An arginine sits in a loop of the target, a GP-PDE domain-containing protein from Chloroflexota, at a site that mixes charged side chains with phenylalanines, leucines and prolines. Our binder is a nanobody that meets this site mainly through its loops CDR1, CDR2 and CDR3.

Target sequence: MMNFLDHERTLNIAHRGASSVAPANTLAAFEKAVELGADGIEFDVHLSADGAPVVIHNFTVDETTNGSGRVADMSLAQLEELDAGSYFDPAFAGERIPTLAQVLEAVGSRLLLNIELKHFSPRDNGLERAVIAQIEQYQRGRDNDNRILLSSFNPFSLRRAKKIAPYIPVGLLYALELPLPLRRAWLAPLAPHEARHPKHTMVNASYMDWAQRRGYRVNTWAVNDSDEMRRLIALGVDGIITPVPDVLHSILDM

Starting design: QVQLQESGGGLVEAGGSLRLSCLGSGLLEDLLAVGWFRQAPGKEREFVASIIIGWGITNYADSVKGRFTISRDNAKNTVYLQMSSLKPEDTAVYYCAGLDDDVNFVWGQGTQVTVSS

Predicted starting complex, target first:
Amino acid sequence: MMNFLDHERTLNIAHRGASSVAPANTLAAFEKAVELGADGIEFDVHLSADGAPVVIHNFTVDETTNGSGRVADMSLAQLEELDAGSYFDPAFAGERIPTLAQVLEAVGSRLLLNIELKHFSPRDNGLERAVIAQIEQYQRGRDNDNRILLSSFNPFSLRRAKKIAPYIPVGLLYALELPLPLRRAWLAPLAPHEARHPKHTMVNASYMDWAQRRGYRVNTWAVNDSDEMRRLIALGVDGIITPVPDVLHSILDM
Amino acid sequence: QVQLQESGGGLVEAGGSLRLSCLGSGLLEDLLAVGWFRQAPGKEREFVASIIIGWGITNYADSVKGRFTISRDNAKNTVYLQMSSLKPEDTAVYYCAGLDDDVNFVWGQGTQVTVSS
């Protein structure tokens, strides 16, 4: 029913899953997001050394697994052996770094998916093509329903995504803390995009008026505080990306 | 978690030059941006210069434009601040800062630059 382009209320998007109560970017966090009433999830995708799209936030595995090293230097087989849950709590021992294919299969029919493309260079490393190939394989025999959105801080990544699959909506991430070209989205004309994903501190009435006049959806991040959630909902943001989807769910249910 | 270490600070006469270096414990290319800030005694920390590592795009505070140059050497995992035409008012502790992809600042410990009259 709801999707990233057509929805009747603010979307509740779980940041890396229900990451306040489960290890970020794992199937456990995504399943918990379903249980807690999220409309969608936001998660991060890198390529393994052998070109597999994998779900993890950092460029290295060190902070969120029992391993060490760069994701881009490890094969999928090596990444699949790592424990991605114990760092958060021993109860999650045995959680793995998911593949994008595993996430699509596990929750793709129940959740909207905001996939962040983790590539900050202008150079093409194959990430966008590999991600889109997985999306298209998952969507065979299904209608394009705007339930998957690609986001990035890197407008070159969004440009490549739009060249490969112009029907998939994309969102530009940015914040005031960034250097001017990124802060002011100077390269936004480089990539057609349907959404702006500002850090929540950028969002005020003037910002929303500007975005609405341009036809942009506004998905803002990352919001933990219930008063901030109420402020953003009142401003008419299209989505809130939050590690506490249960808190946002209760606010939206009122 | 990236750790940042500055070097190259010291005492220099007005009109002189100095080059600061910022070395990362992890790849600086994994950061959205790297920059330099400075803090004079009794003042708030202020922006000096930044670079978007993967793009090479730079930005400067008005007070240092034309005198300071930020650059990177990705092979050495290092960002530099070349300071020239130094003035006594450039005297400060200079901090390297990184901006991670959650848009949080990661700070170095700082290096003292003293410009004498």

All structures and effects on binding here are computed predictions, not measurements. Numbering runs sequentially along each chain and follows no antibody scheme.

## Step 1: Position 102

Q: Is D to E at position 102, in CDR3, likely to hurt the starting design's interaction with the target?

A: Yes, it likely hurts it badly. Binder D102 forms a salt bridge with target R16 and a hydrogen bond with target H57, whereas the variant cannot be placed reliably. Glutamate keeps the charge but adds a carbon, so reach probably matters. D102 stays.

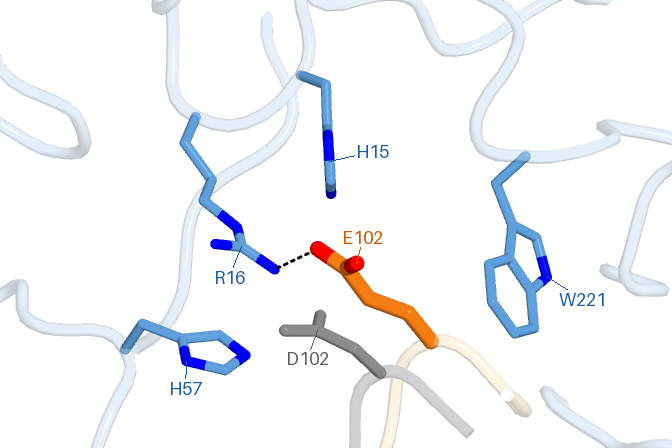
D to E at position 102, with the old side chain gray, the new one orange, and target H15, R16, H57 and W221 blue. Dashes in these pictures mark polar contacts in a single prediction; the description keeps to bonds found in a majority of the models.

## Step 2: Positions 27 and 30

Q: With L to W at position 27 and D to M at position 30, is the binder expected to keep, gain or lose binding?

A: It is likely to lose binding. In CDR1, W27 keeps the leucine's contact with target R70 and adds T60. Binder M30 still lies against target F59 and adds N58, but gives up the salt bridge to R70. The extra packing may not repay that loss, and neither substitution is kept.

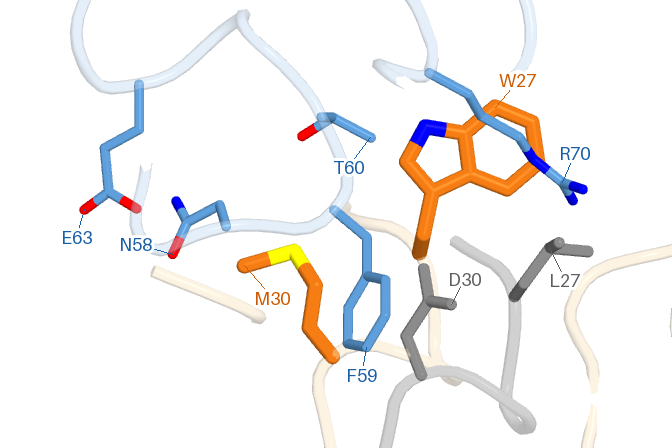
L to W at position 27 and D to M at position 30, with target N58, F59, T60 and R70.

## Step 3: Positions 32 and 99

Q: Do L to Y at position 32 and L to M at position 99 make this a weaker binder?

A: Yes, it is predicted to be far weaker. L32 in CDR1 nestles against target F120, F153 and L178, while L99 in CDR3 rests on target E177 and L178. The variant has no trustworthy pose, and we cannot tell which substitution is responsible. Both leucines remain.

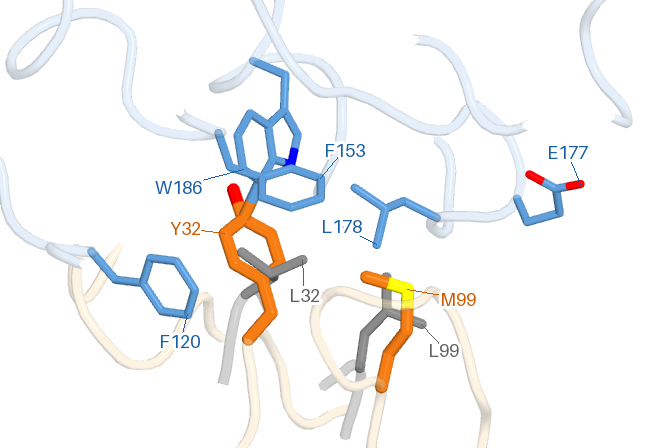
L to Y at position 32 and L to M at position 99, with target F120, F153, E177 and L178.

## Step 4: Position 30

Q: Could you tell me whether D to Y at position 30 is likely to hurt the interaction?

A: Yes, it likely does. Tyrosine preserves the contact with target F59, but the salt bridge to R70 becomes a hydrogen bond. A neutral partner probably suits that positive arginine less well, and D30 stays.

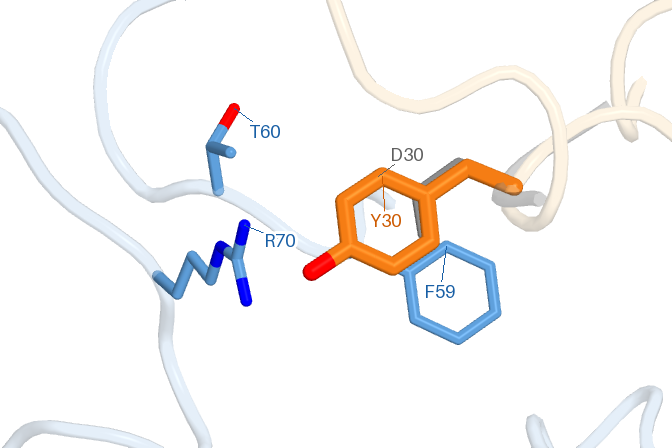
D to Y at position 30, with target F59, T60 and R70.

## Step 5: Position 33

Q: Should we expect A to N at position 33 to keep, gain or lose binding?

A: It is likely to keep about the same binding. Either side chain at this CDR1 position touches target P179, and the added amide finds no new partner on the target. A33 is retained.

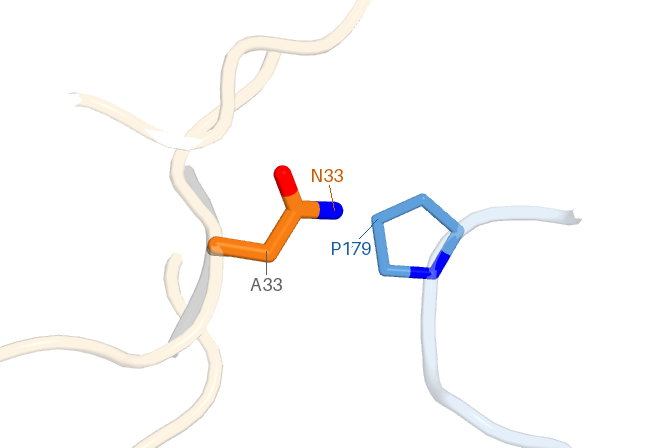
A to N at position 33, with target P179.

## Step 6: Position 102

Q: Does D to Q at position 102 weaken the binder?

A: Yes, the prediction is much weaker binding. Glutamine is longer than aspartate and lacks the charge that pairs with target R16. It could in principle hydrogen-bond to target H57, but no dependable pose emerges. The short acid appears to fit best, and it stays.

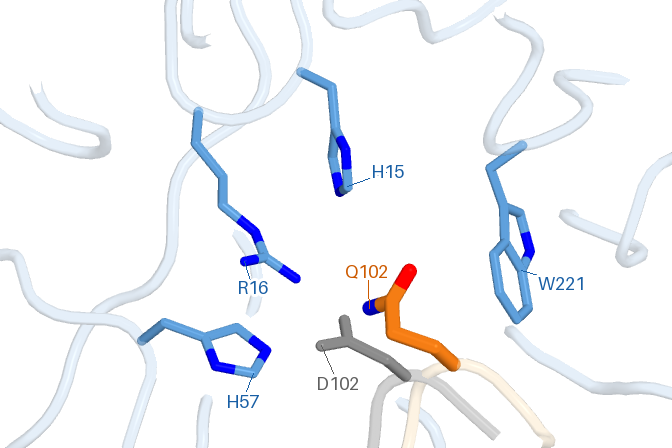
D to Q at position 102, with target H15, R16, H57 and W221.

## Step 7: Positions 55 and 103

Q: Are W to F at position 55 and V to M at position 103 likely to hurt the interaction?

A: No, they are actually predicted to help. In CDR2, F55 loses tryptophan's hydrogen bond to the target's F120 backbone, but keeps its packing against P122, N154, P155, F156, L182 and L187 and adds S121. In CDR3, M103 retains valine's contacts with target F153, A175, E177 and W221 and also reaches L178 and K199. Nearby, binder D101 gains contact with target F153, while binder D102 loses its hydrogen bond to target H57.

The longer, flexible methionine may fill its space better, though neither substitution can be credited alone. Together they give the best design so far.

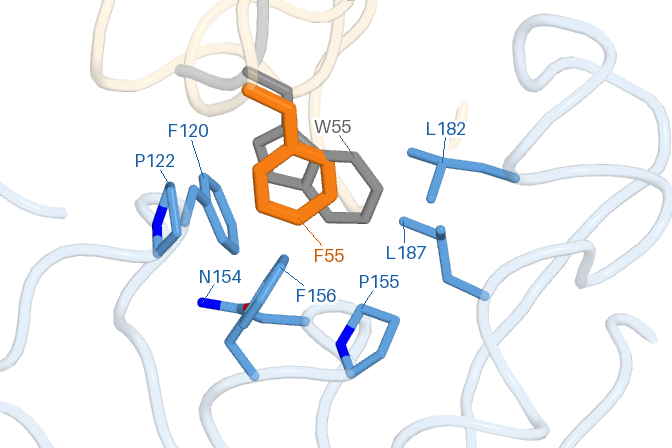
W to F at position 55, with target F120, P122, N154, P155, F156, L182 and L187.

## Step 8: Positions 54 and 101

Q: Is a variant with G to F at position 54 and D to N at position 101 expected to keep, gain or lose binding?

A: It is likely to lose a great deal against the best design so far, and its placement is uncertain. G54 in CDR2 only grazes target F120, S121 and P122, where a ring might not fit. D101 in CDR3 hydrogen-bonds to target H57, lies against F120 and F153, and forms a salt bridge with K118. Asparagine would ease any repulsion from nearby target E116 but sacrifice that bridge. Either substitution could be responsible, and both are dropped.

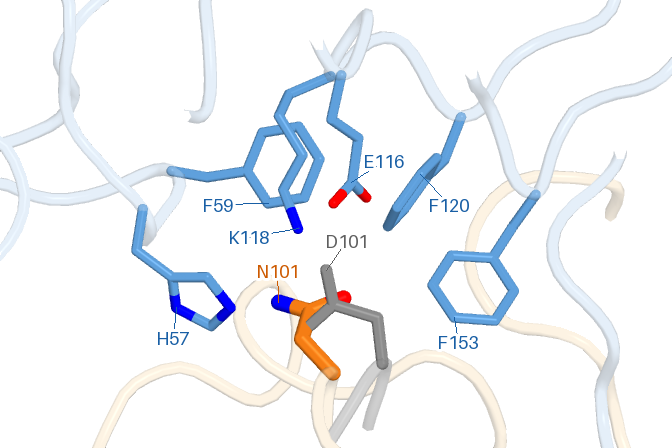
D to N at position 101, with target H57, E116, K118, F120 and F153.

## Step 9: Position 30

Q: Does D to N at position 30 make a weaker binder?

A: Yes, it is modelled as weaker. Binder N30 touches target N58 and hydrogen-bonds to T60 and the F59 backbone, but the R70 salt bridge is gone. Elsewhere, binder L27 picks up target T60, and binder F55 loses target L187. Since asparagine is close to aspartate in size, charge is probably what counts. D30 remains.

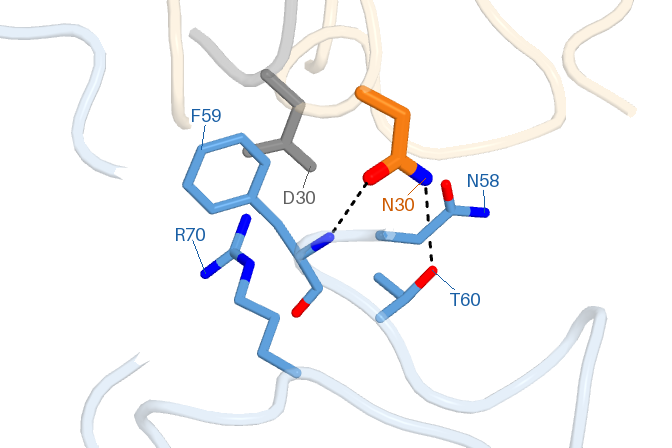
D to N at position 30, with target N58, F59, T60 and R70.

## Step 10: Positions 32 and 59

Q: Would L to V at position 32, with N to R at position 59, be likely to hurt the interaction?

A: Yes, the predicted harm is severe, with no reliable pose. The shorter valine may fall short of leucine's target partners F120, F153 and L178. N59 in CDR2 only brushes target L180, and arginine would bring bulk and charge there. The effects cannot be separated, and neither substitution is kept.

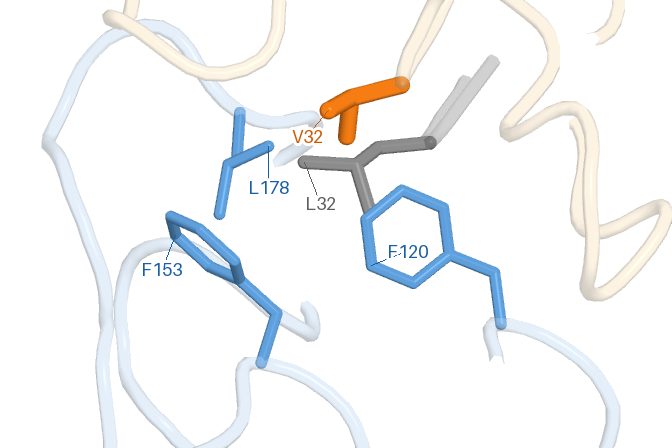
L to V at position 32, with target F120, F153 and L178.

## Step 11: Position 59

Q: With N to G at position 59, is the binder expected to keep, gain or lose binding?

A: It is likely to gain binding. Asparagine makes only glancing contact with target L180, and glycine has no consistent target partner, so the contacts do not explain the gain. G59 joins F55 and M103 in the best design so far.

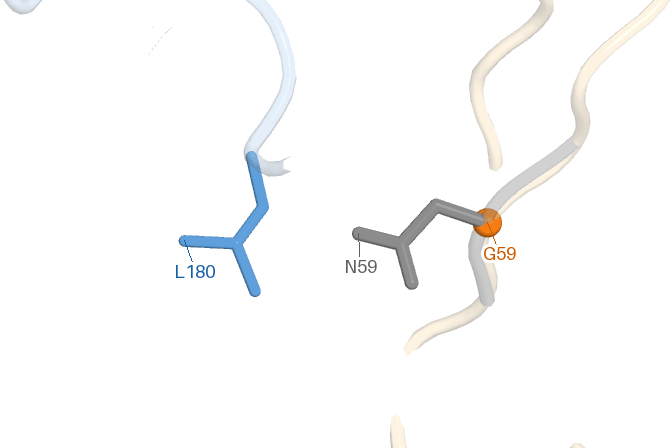
N to G at position 59, with target L180.

## Step 12: Position 55

Q: Does F to V at position 55 weaken the binder?

A: Yes, computed binding is far weaker. The binder shifts on the target, and valine keeps target F156 and L187 while losing S121, P122, N154 and P155. This patch seems to need the breadth of an aromatic ring, beyond mere hydrophobicity. F55 stays.

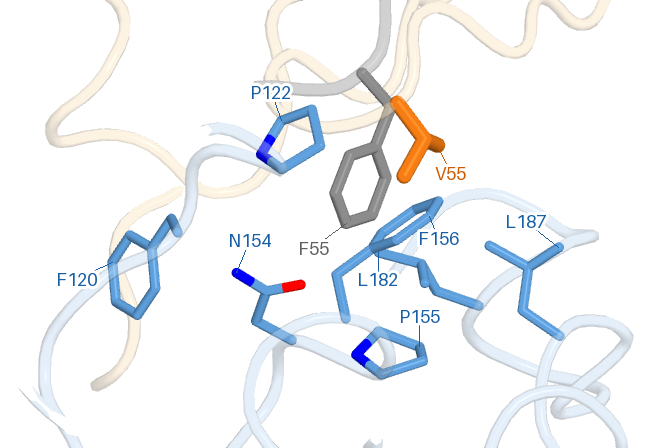
F to V at position 55, with target P122, N154, P155, F156 and L187.

## Step 13: Position 32

Q: Is L to F at position 32 likely to hurt the interaction?

A: Yes, it is expected to hurt greatly. Leucine fits against target F120, F153 and L178, while the phenylalanine variant cannot be positioned with confidence. A rigid ring may be too bulky here. A need for leucine's size and shape would also fit the earlier tyrosine and valine variants, although each carries a second substitution. L32 is retained.

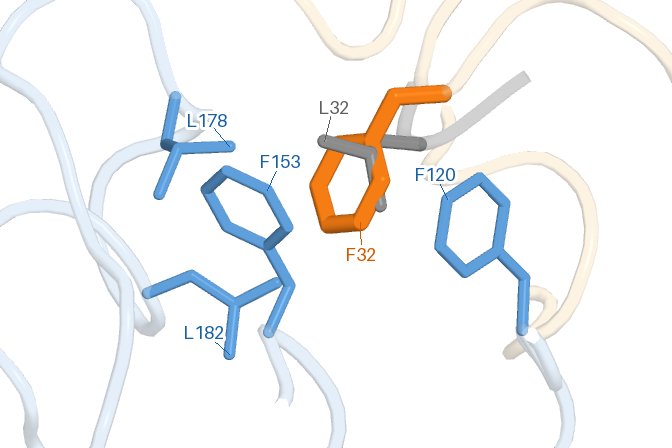
L to F at position 32, with target F120, F153, L178 and L182.

## Step 14: Positions 55 and 102

Q: Should we expect F to D at position 55, with D to S at position 102, to keep, gain or lose binding?

A: A large loss is likely, and the pose is unresolved. Aspartate at 55 would put a charge where the ring covers a mostly nonpolar target patch, including P122, P155 and F156. Serine at 102 cannot form the salt bridge to target R16. Either could account for the loss, and neither is kept.

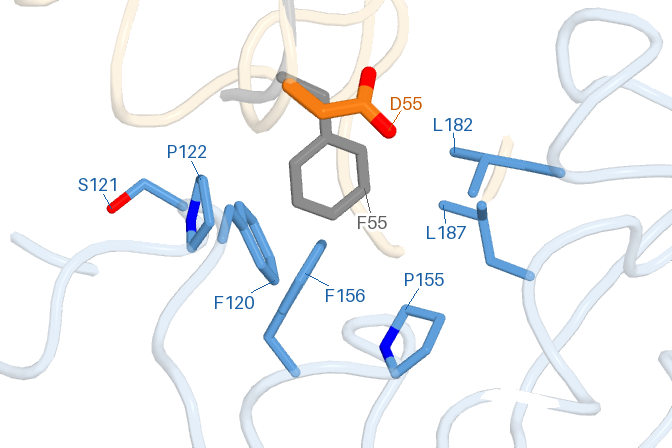
F to D at position 55, laid onto the earlier design's pose, with target S121, P122, P155, F156 and L187.

## What this target wants

The best design overall carries W to F at position 55, N to G at position 59 and V to M at position 103. It is predicted to bind far better than the start, with a confidently modelled interface.

Final design: QVQLQESGGGLVEAGGSLRLSCLGSGLLEDLLAVGWFRQAPGKEREFVASIIIGFGITGYADSVKGRFTISRDNAKNTVYLQMSSLKPEDTAVYYCAGLDDDMNFVWGQGTQVTVSS

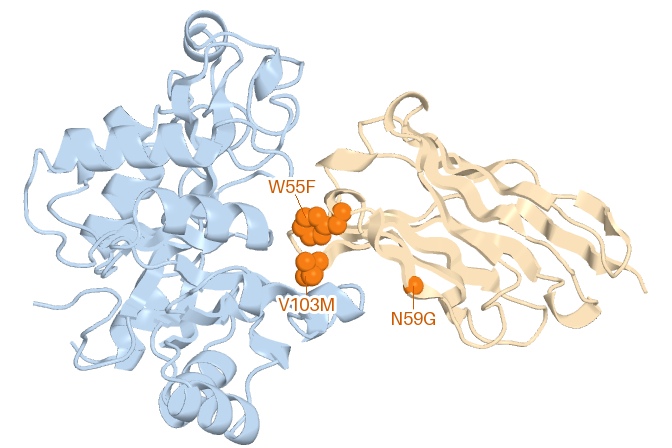
The whole final complex, with the target pale blue, the binder pale orange and the side chains that differ from the start as orange spheres.

The predictions favor binder aspartates facing the target's positive charges: D30 with R70, D102 with R16 and, on less direct evidence, D101 with K118. They also favor well-fitted nonpolar side chains. These are leucine at 32 against target F120, F153 and L178, an aromatic ring at 55 over target P122, P155 and F156, and methionine at 103 beside target F153 and W221, whose benefit is seen only together with binder F55. At the margins, glycine is preferred at binder position 59, and position 33 accepts alanine or asparagine.

The predictions argue against removing the charge at 30, lengthening the side chain at 102 even with its charge intact, putting a ring at 32, or trading the ring at 55 for a small side chain.